Mutating a nanobody against a coiled coil domain-containing protein

The target is a coiled coil domain-containing protein from Pseudomonadota, possibly just one domain of it: MSRREEIIARLKEQLDHLNQQIDVLEAKAQQASGEAKQQYAARIAQLKEMARPANEKLGELVAAGEDRWQKIEAETEKVYKAFVHSYNYFKSQLK

Our starting nanobody, numbered sequentially along the chain, is: DVQLQASGGGSVQAGGSLRLSCVASQNLKINSLLGWYRQVPGSQRERVALIYNSATSYAGSVEGRFTISRDNAKNSIYLQMNNLKPEDSAVYYCRADEGGDYWGQGTQVTVSS

The two are predicted to dock like this:
């Protein structure tokens, strides 16, 4: 179990949770109308924008071999931490 | 749950080619982390190839000889194996990480000299 494999797994897990939330909101938006539907759509857009840099980093991480992984490890950790922070803030606003 | 069905294994002479297929029971999401792994008896399962969206990577021992791909219309992932060597003999497993961790049942590849 390498550190690269651990970070891939952690980032993928967080993205899965975010994507599951998008699925929930999309189902709710489908049943809603008017301002409620607009609010759901805005939250979906927010989650997708939040996910974009994390998705790009995960793709880069997958494509990297062990040599390149060592060169991008610090940047990957920054992207991961920023993503988790943003998603935790988003989740706190739902309650 | 996603169920994965692996096929395409068999016996082949060194230098030959095989194409492994893995069909999922549900549409694989764009954000699925997909891969092929292999295992010989008495060893840990070894990562062979990964694909995430369009990004791919390979174990050094197979780079240049194996190609992972996906076909969203057929809900499938593939492993094209060229220039096979005896050391490639193993049971090959497909894997999908899609909010849960799913594995195929395995398909045996045997490469003889």

Every structure here is a computed model, and every binding outcome is a prediction rather than a measurement.

1. With D97I, in the binder's CDR3, predicted binding improves. The aspartate forms a salt bridge with target K12, but it also sits close to another negative charge, target D16. Isoleucine gives up the bridge, keeps the backbone hydrogen bond to K12, and packs against target A9 and K12. Elsewhere, binder Y37 engages target M1 and E5, and binder L33 reaches target L58, while binder A55 loses its packing. Relief from repulsion plausibly outweighs the lost bridge. This mutant becomes the running best.

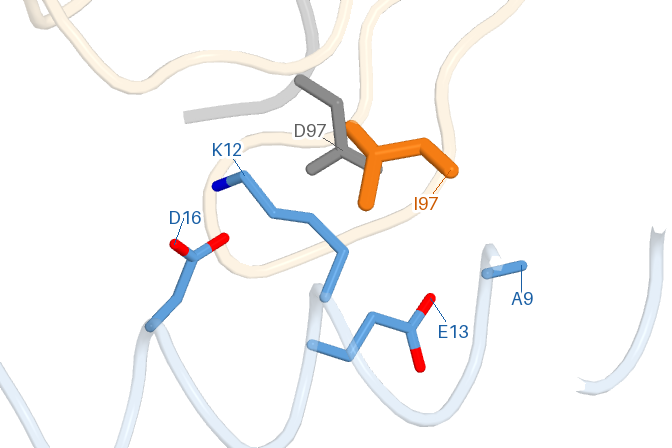
D97I beside target A9, K12, E13 and D16, with the old side chain gray, the new one orange and the target's residues blue. Only one of the repeated predictions is pictured each time, with dashes for its possible hydrogen bonds; the text follows the consensus of the predictions, so the two can differ.

2. With S32L in place, in CDR1, the binder is predicted to underperform the running best. Serine and leucine both merely graze target K12, so the extra bulk buys nothing locally. Binder A55 regains its packing, but binder L33 loses target L58, binder L50 loses target V62, and binder R95 loses a salt bridge to target E5. Leucine may be unsettling the wider fit. We keep serine.

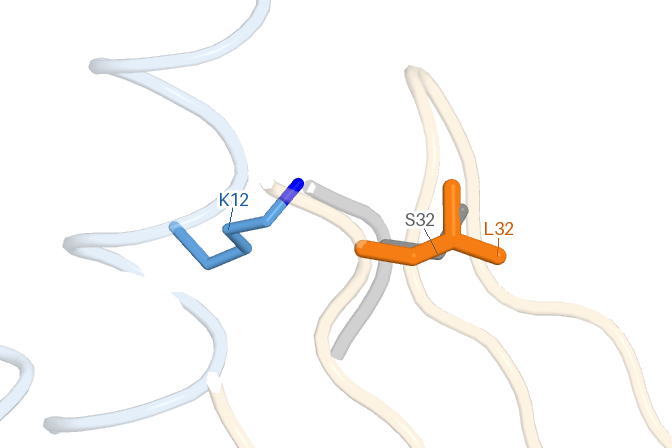
S32L beside target K12.

3. Next door in CDR1, L33D presumably makes the binder far inferior to the running best. The leucine rests against target I8, L58 and the long side chain of K12. With aspartate, the model finds no reliable way to seat the binder. A short, charged group is probably a poor match for this greasy patch, even with a lysine nearby. Leucine stays.

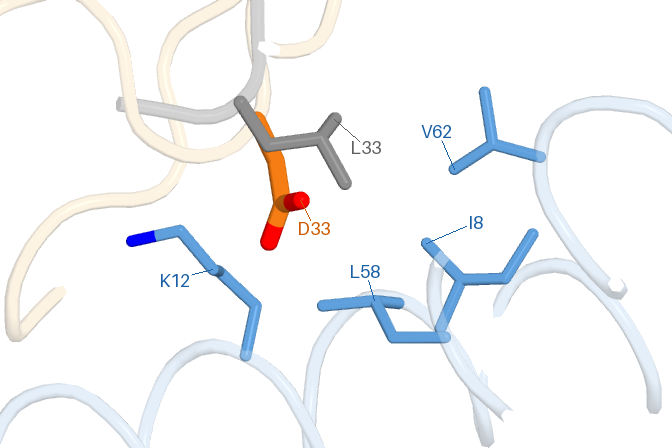
L33D laid onto the earlier design's pose, with target I8, K12, L58 and V62.

4. The T56I mutant, altered in CDR2, should bind the target more avidly than the running best. Neither threonine nor isoleucine makes a lasting contact with the target, though the neighboring binder residue, A55, now packs against target V62. The effect may be indirect, through the shape of the loop, but the contacts don't settle it. We carry T56I forward.

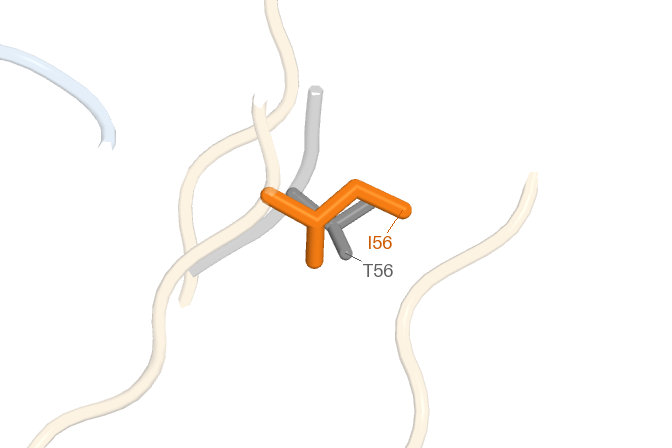
T56I, with no target residue close enough to be drawn.

5. When Y52P is introduced, also in CDR2, the complex is predicted to be far weaker. The tyrosine ring lies against target K12, L58 and V62, and the residue also hydrogen-bonds to target N55. Proline has neither that reach nor a hydroxyl, and it constrains the backbone. The mutant has no dependable docking arrangement, which suggests that the tyrosine is an anchor. We keep it.

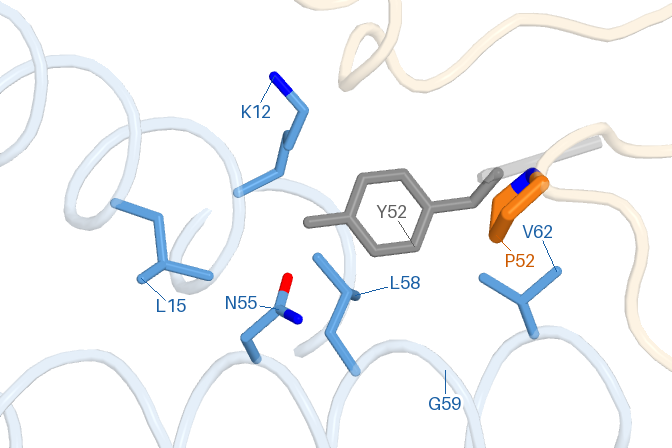
Y52P laid onto the earlier design's pose, with target K12, L15, N55, L58, G59 and V62.

6. With S57G, further along CDR2, modeled binding improves. Serine hydrogen-bonds to the backbone of target V62 and packs against target A63, whereas glycine only brushes them. So the contacts don't explain the gain. Perhaps glycine's small size or flexibility lets the loop settle more comfortably against the helix. The running best now carries D97I/T56I/S57G.

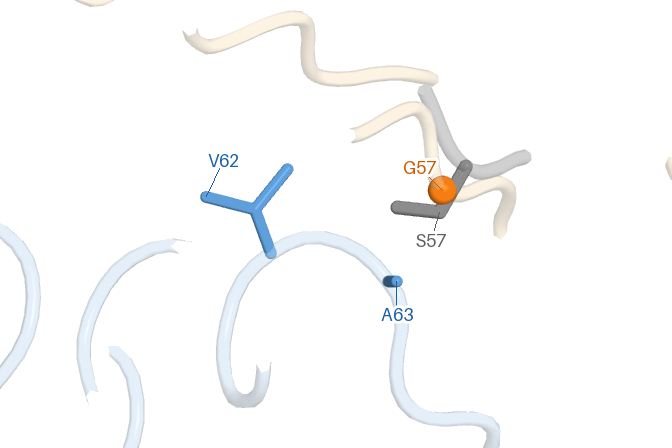
S57G beside target V62 and A63.

7. With S32Q/I51M/Y52E/G99H in place, spanning all three CDRs, the binder is expected to fall far short of the running best. Binder Q32 and M51 stay at the margins, like the residues they replace. Binder H99 adds packing against target D16 and Q20. Binder E52 still touches target L58 and V62, but the tyrosine's contacts with target K12 and N55 are gone, and binder I97 loses its backbone hydrogen bond to K12. Trading an aromatic ring for a charge is the likeliest culprit, though these mutations aren't separated. We keep none of them.

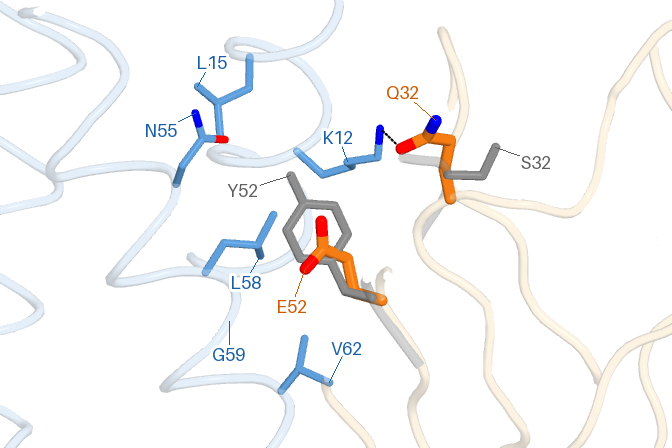
Y52E and S32Q, with target K12, L15, N55, L58, G59 and V62.

8. Back in CDR3, I97L presumably leaves the binder on par with the running best. Leucine keeps the packing and backbone hydrogen bond to target K12 but loses target A9, while binder L33 picks up target V62. The exact branching of this side chain seems to matter little. We stay with isoleucine.

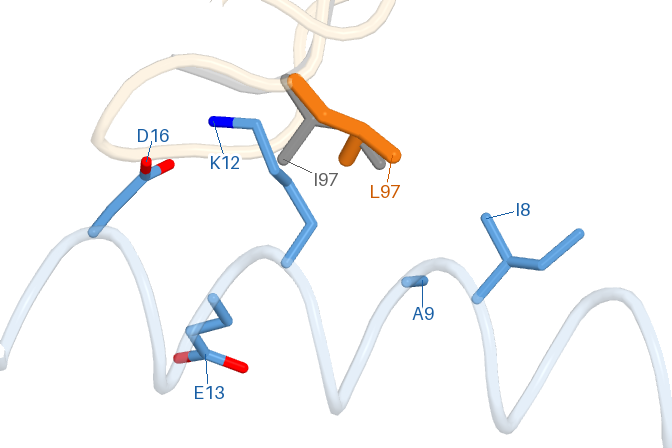
I97L among target I8, A9, K12, E13 and D16.

9. The L33Y/Y52S/I56Y/E98N mutant, again altered in every CDR, should bind far less avidly than the running best. Binder I56 and E98 only skim the target, but binder L33 and Y52 both press against target K12 and L58. Here the leucine grows into a bulky ring while the tyrosine shrinks to serine, and no credible pose emerges. Disrupting that shared packing is a reasonable explanation, although we can't blame any single mutation. We discard the set.

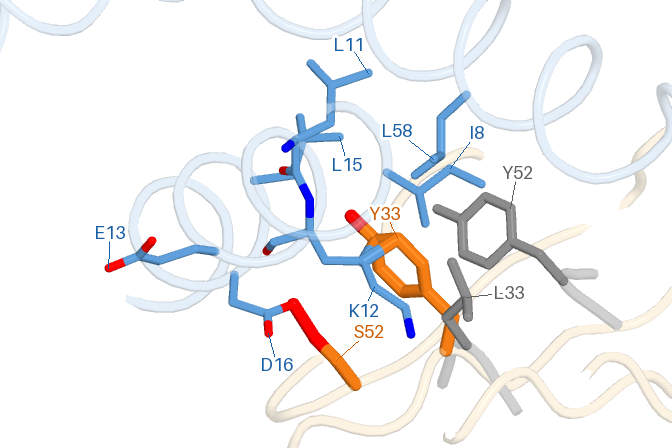
L33Y and Y52S, with target I8, L11, K12, E13, L15, D16 and L58.

10. When I97Q is introduced in CDR3, the modeled complex is about as tight as before. Glutamine preserves isoleucine's contacts with target A9 and K12 and adds a hydrogen bond to the A9 backbone. Elsewhere, binder L33 and W103 lose packing against target L58 and M1, respectively. Isoleucine, leucine and glutamine perform alike, so their advantage over aspartate probably lies more in being uncharged than in being hydrophobic. Isoleucine remains.

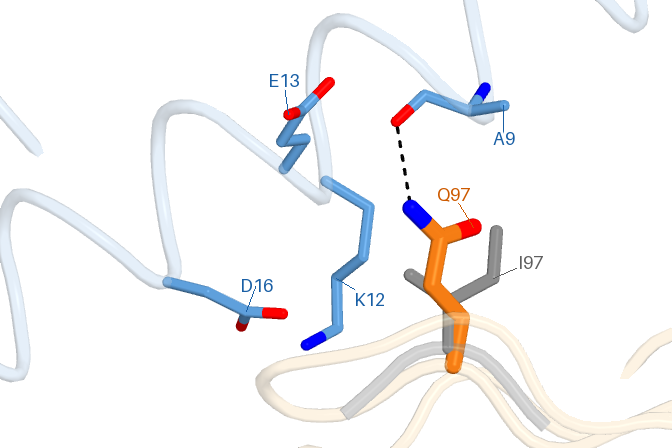
I97Q beside target A9, K12, E13 and D16.

11. With G99E, also in CDR3, predicted binding holds steady. Glycine hydrogen-bonds to target D16 through its backbone. Glutamate keeps that bond, packs against target D16 and Q20, and hydrogen-bonds to Q20. These additions bring no clear benefit, so we keep glycine.

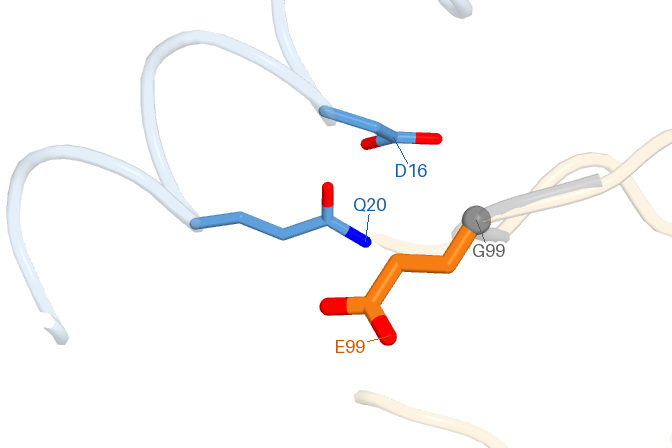
G99E beside target D16 and Q20.

12. With G99K in place, the binder is predicted to match the running best. We might expect lysine to pair with target D16, but no salt bridge forms, and only the backbone hydrogen bond persists. Opposite charges give the same result, suggesting that the main chain does the work here. Glycine stays.

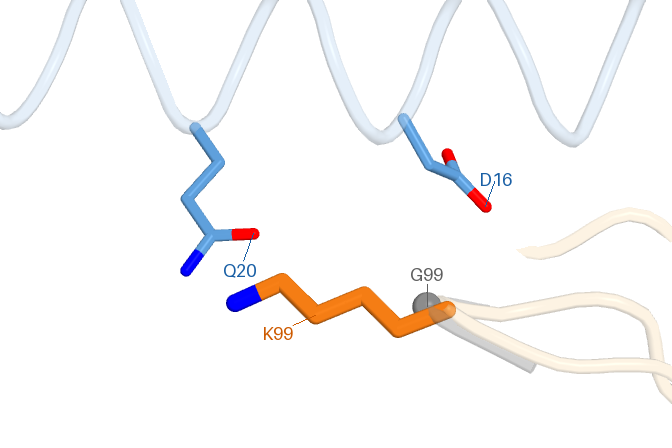
G99K beside target D16 and Q20.

13. In CDR1, S32P presumably makes the binder about equal to the running best. Proline, like serine, only glances off target K12, and the other contacts are unchanged. Set beside the leucine mutant, this hints that the position accepts compact residues more readily than bulky ones. We retain serine.

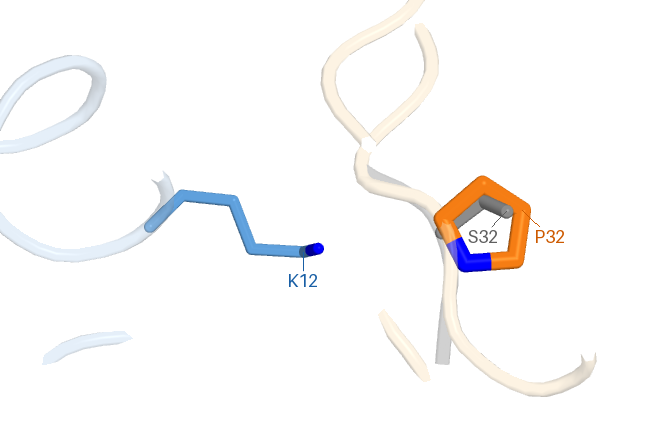
S32P beside target K12.

14. The N31D/R95Y/I97N/D101L mutant, altered in CDR1 and CDR3, should bind less avidly than the running best. Binder D31 keeps the backbone hydrogen bond to target K12 and adds a hydrogen bond to target N19, but brings negative charge near target D16. Binder Y95, like the arginine, is marginal, and binder N97 loses target A9. Binder L101 removes a repulsion with target E13 but makes little contact. Meanwhile, binder L33, Y37 and L50 lose interactions with target L58, E5 and V62, respectively. The new repulsion and reduced packing could both contribute. We drop the set.

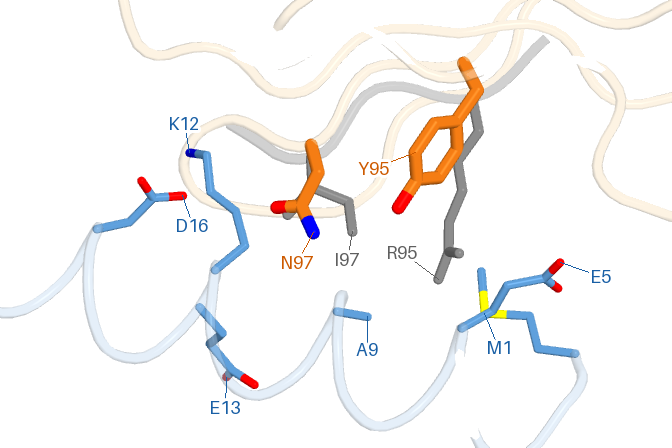
I97N and R95Y, with target M1, E5, A9, K12, E13 and D16.

15. When G99L is introduced in CDR3, the complex is predicted to be essentially no different in strength. Leucine keeps glycine's backbone hydrogen bond to target D16 and adds packing against target D16 and Q20. Acidic, basic and hydrophobic side chains all fare alike here, again pointing to the backbone. The running best is unchanged.

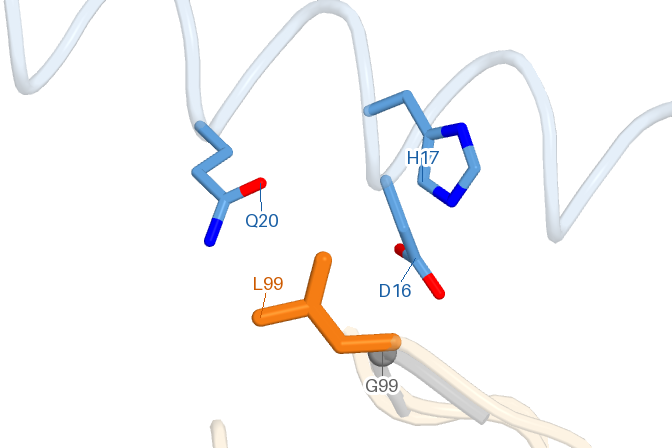
G99L beside target D16, H17 and Q20.

16. With S32A/E98Q/G99L/D101R, in CDR1 and CDR3, predicted binding improves. Binder A32 and Q98 remain peripheral, although E98Q removes a negative charge near target D16. Binder L99 packs as it does alone, where it brings no gain. At binder position 101, aspartate sits unfavorably near target E13. Arginine instead forms salt bridges with target E6 and E13 and packs against A9 and E13, despite approaching the positive target R10. That charge reversal is an attractive explanation, but no mutant isolates it. We keep the whole set.

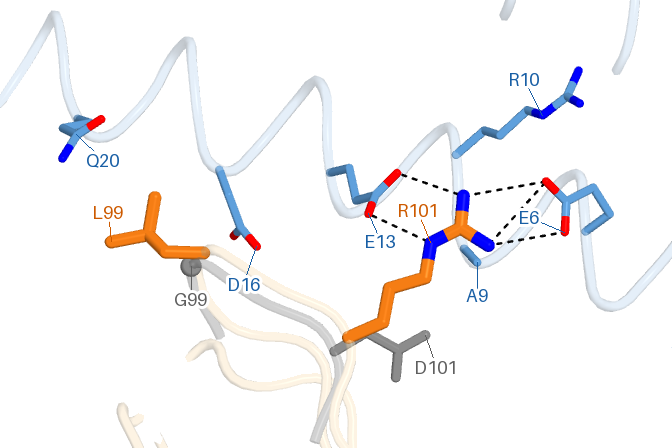
D101R and G99L, with target E6, A9, R10, E13, D16 and Q20.

The best design overall carries S32A/T56I/S57G/D97I/E98Q/G99L/D101R. It has a confidently modeled interface and is predicted to bind far better than the starting nanobody.

Its sequence is: DVQLQASGGGSVQAGGSLRLSCVASQNLKINALLGWYRQVPGSQRERVALIYNSAIGYAGSVEGRFTISRDNAKNSIYLQMNNLKPEDSAVYYCRAIQLGRYWGQGTQVTVSS

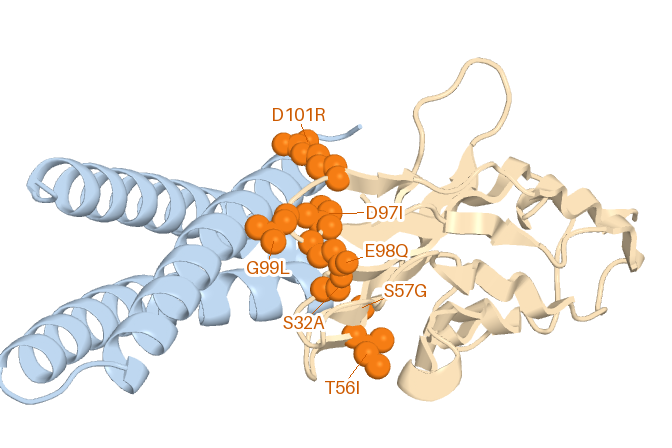
The whole final complex, with the target pale blue, the binder pale orange and the side chains that differ from the start as orange spheres.

So what does this target want? The predictions favor a hydrophobic leucine at binder position 33 and an aromatic, hydrogen-bonding tyrosine at 52, together covering target K12, N55, L58 and V62. Binder L50 and A55 extend that packing, while framework residues Y37, R47 and W103 hold the target's N-terminal end, at M1 and E5. Binder positions 31, 97 and 99 supply backbone hydrogen bonds to target K12 and D16.

Facing the target's acidic E6, E13 and D16, the models favor an uncharged side chain at binder position 97 and, more tentatively, arginine at 101. In CDR2 they prefer isoleucine at 56 and glycine at 57, for reasons that remain unclear, while position 99 tolerates varied chemistry. They argue against aspartate at 33 or 97, bulky leucine at 32, and giving up the tyrosine at 52.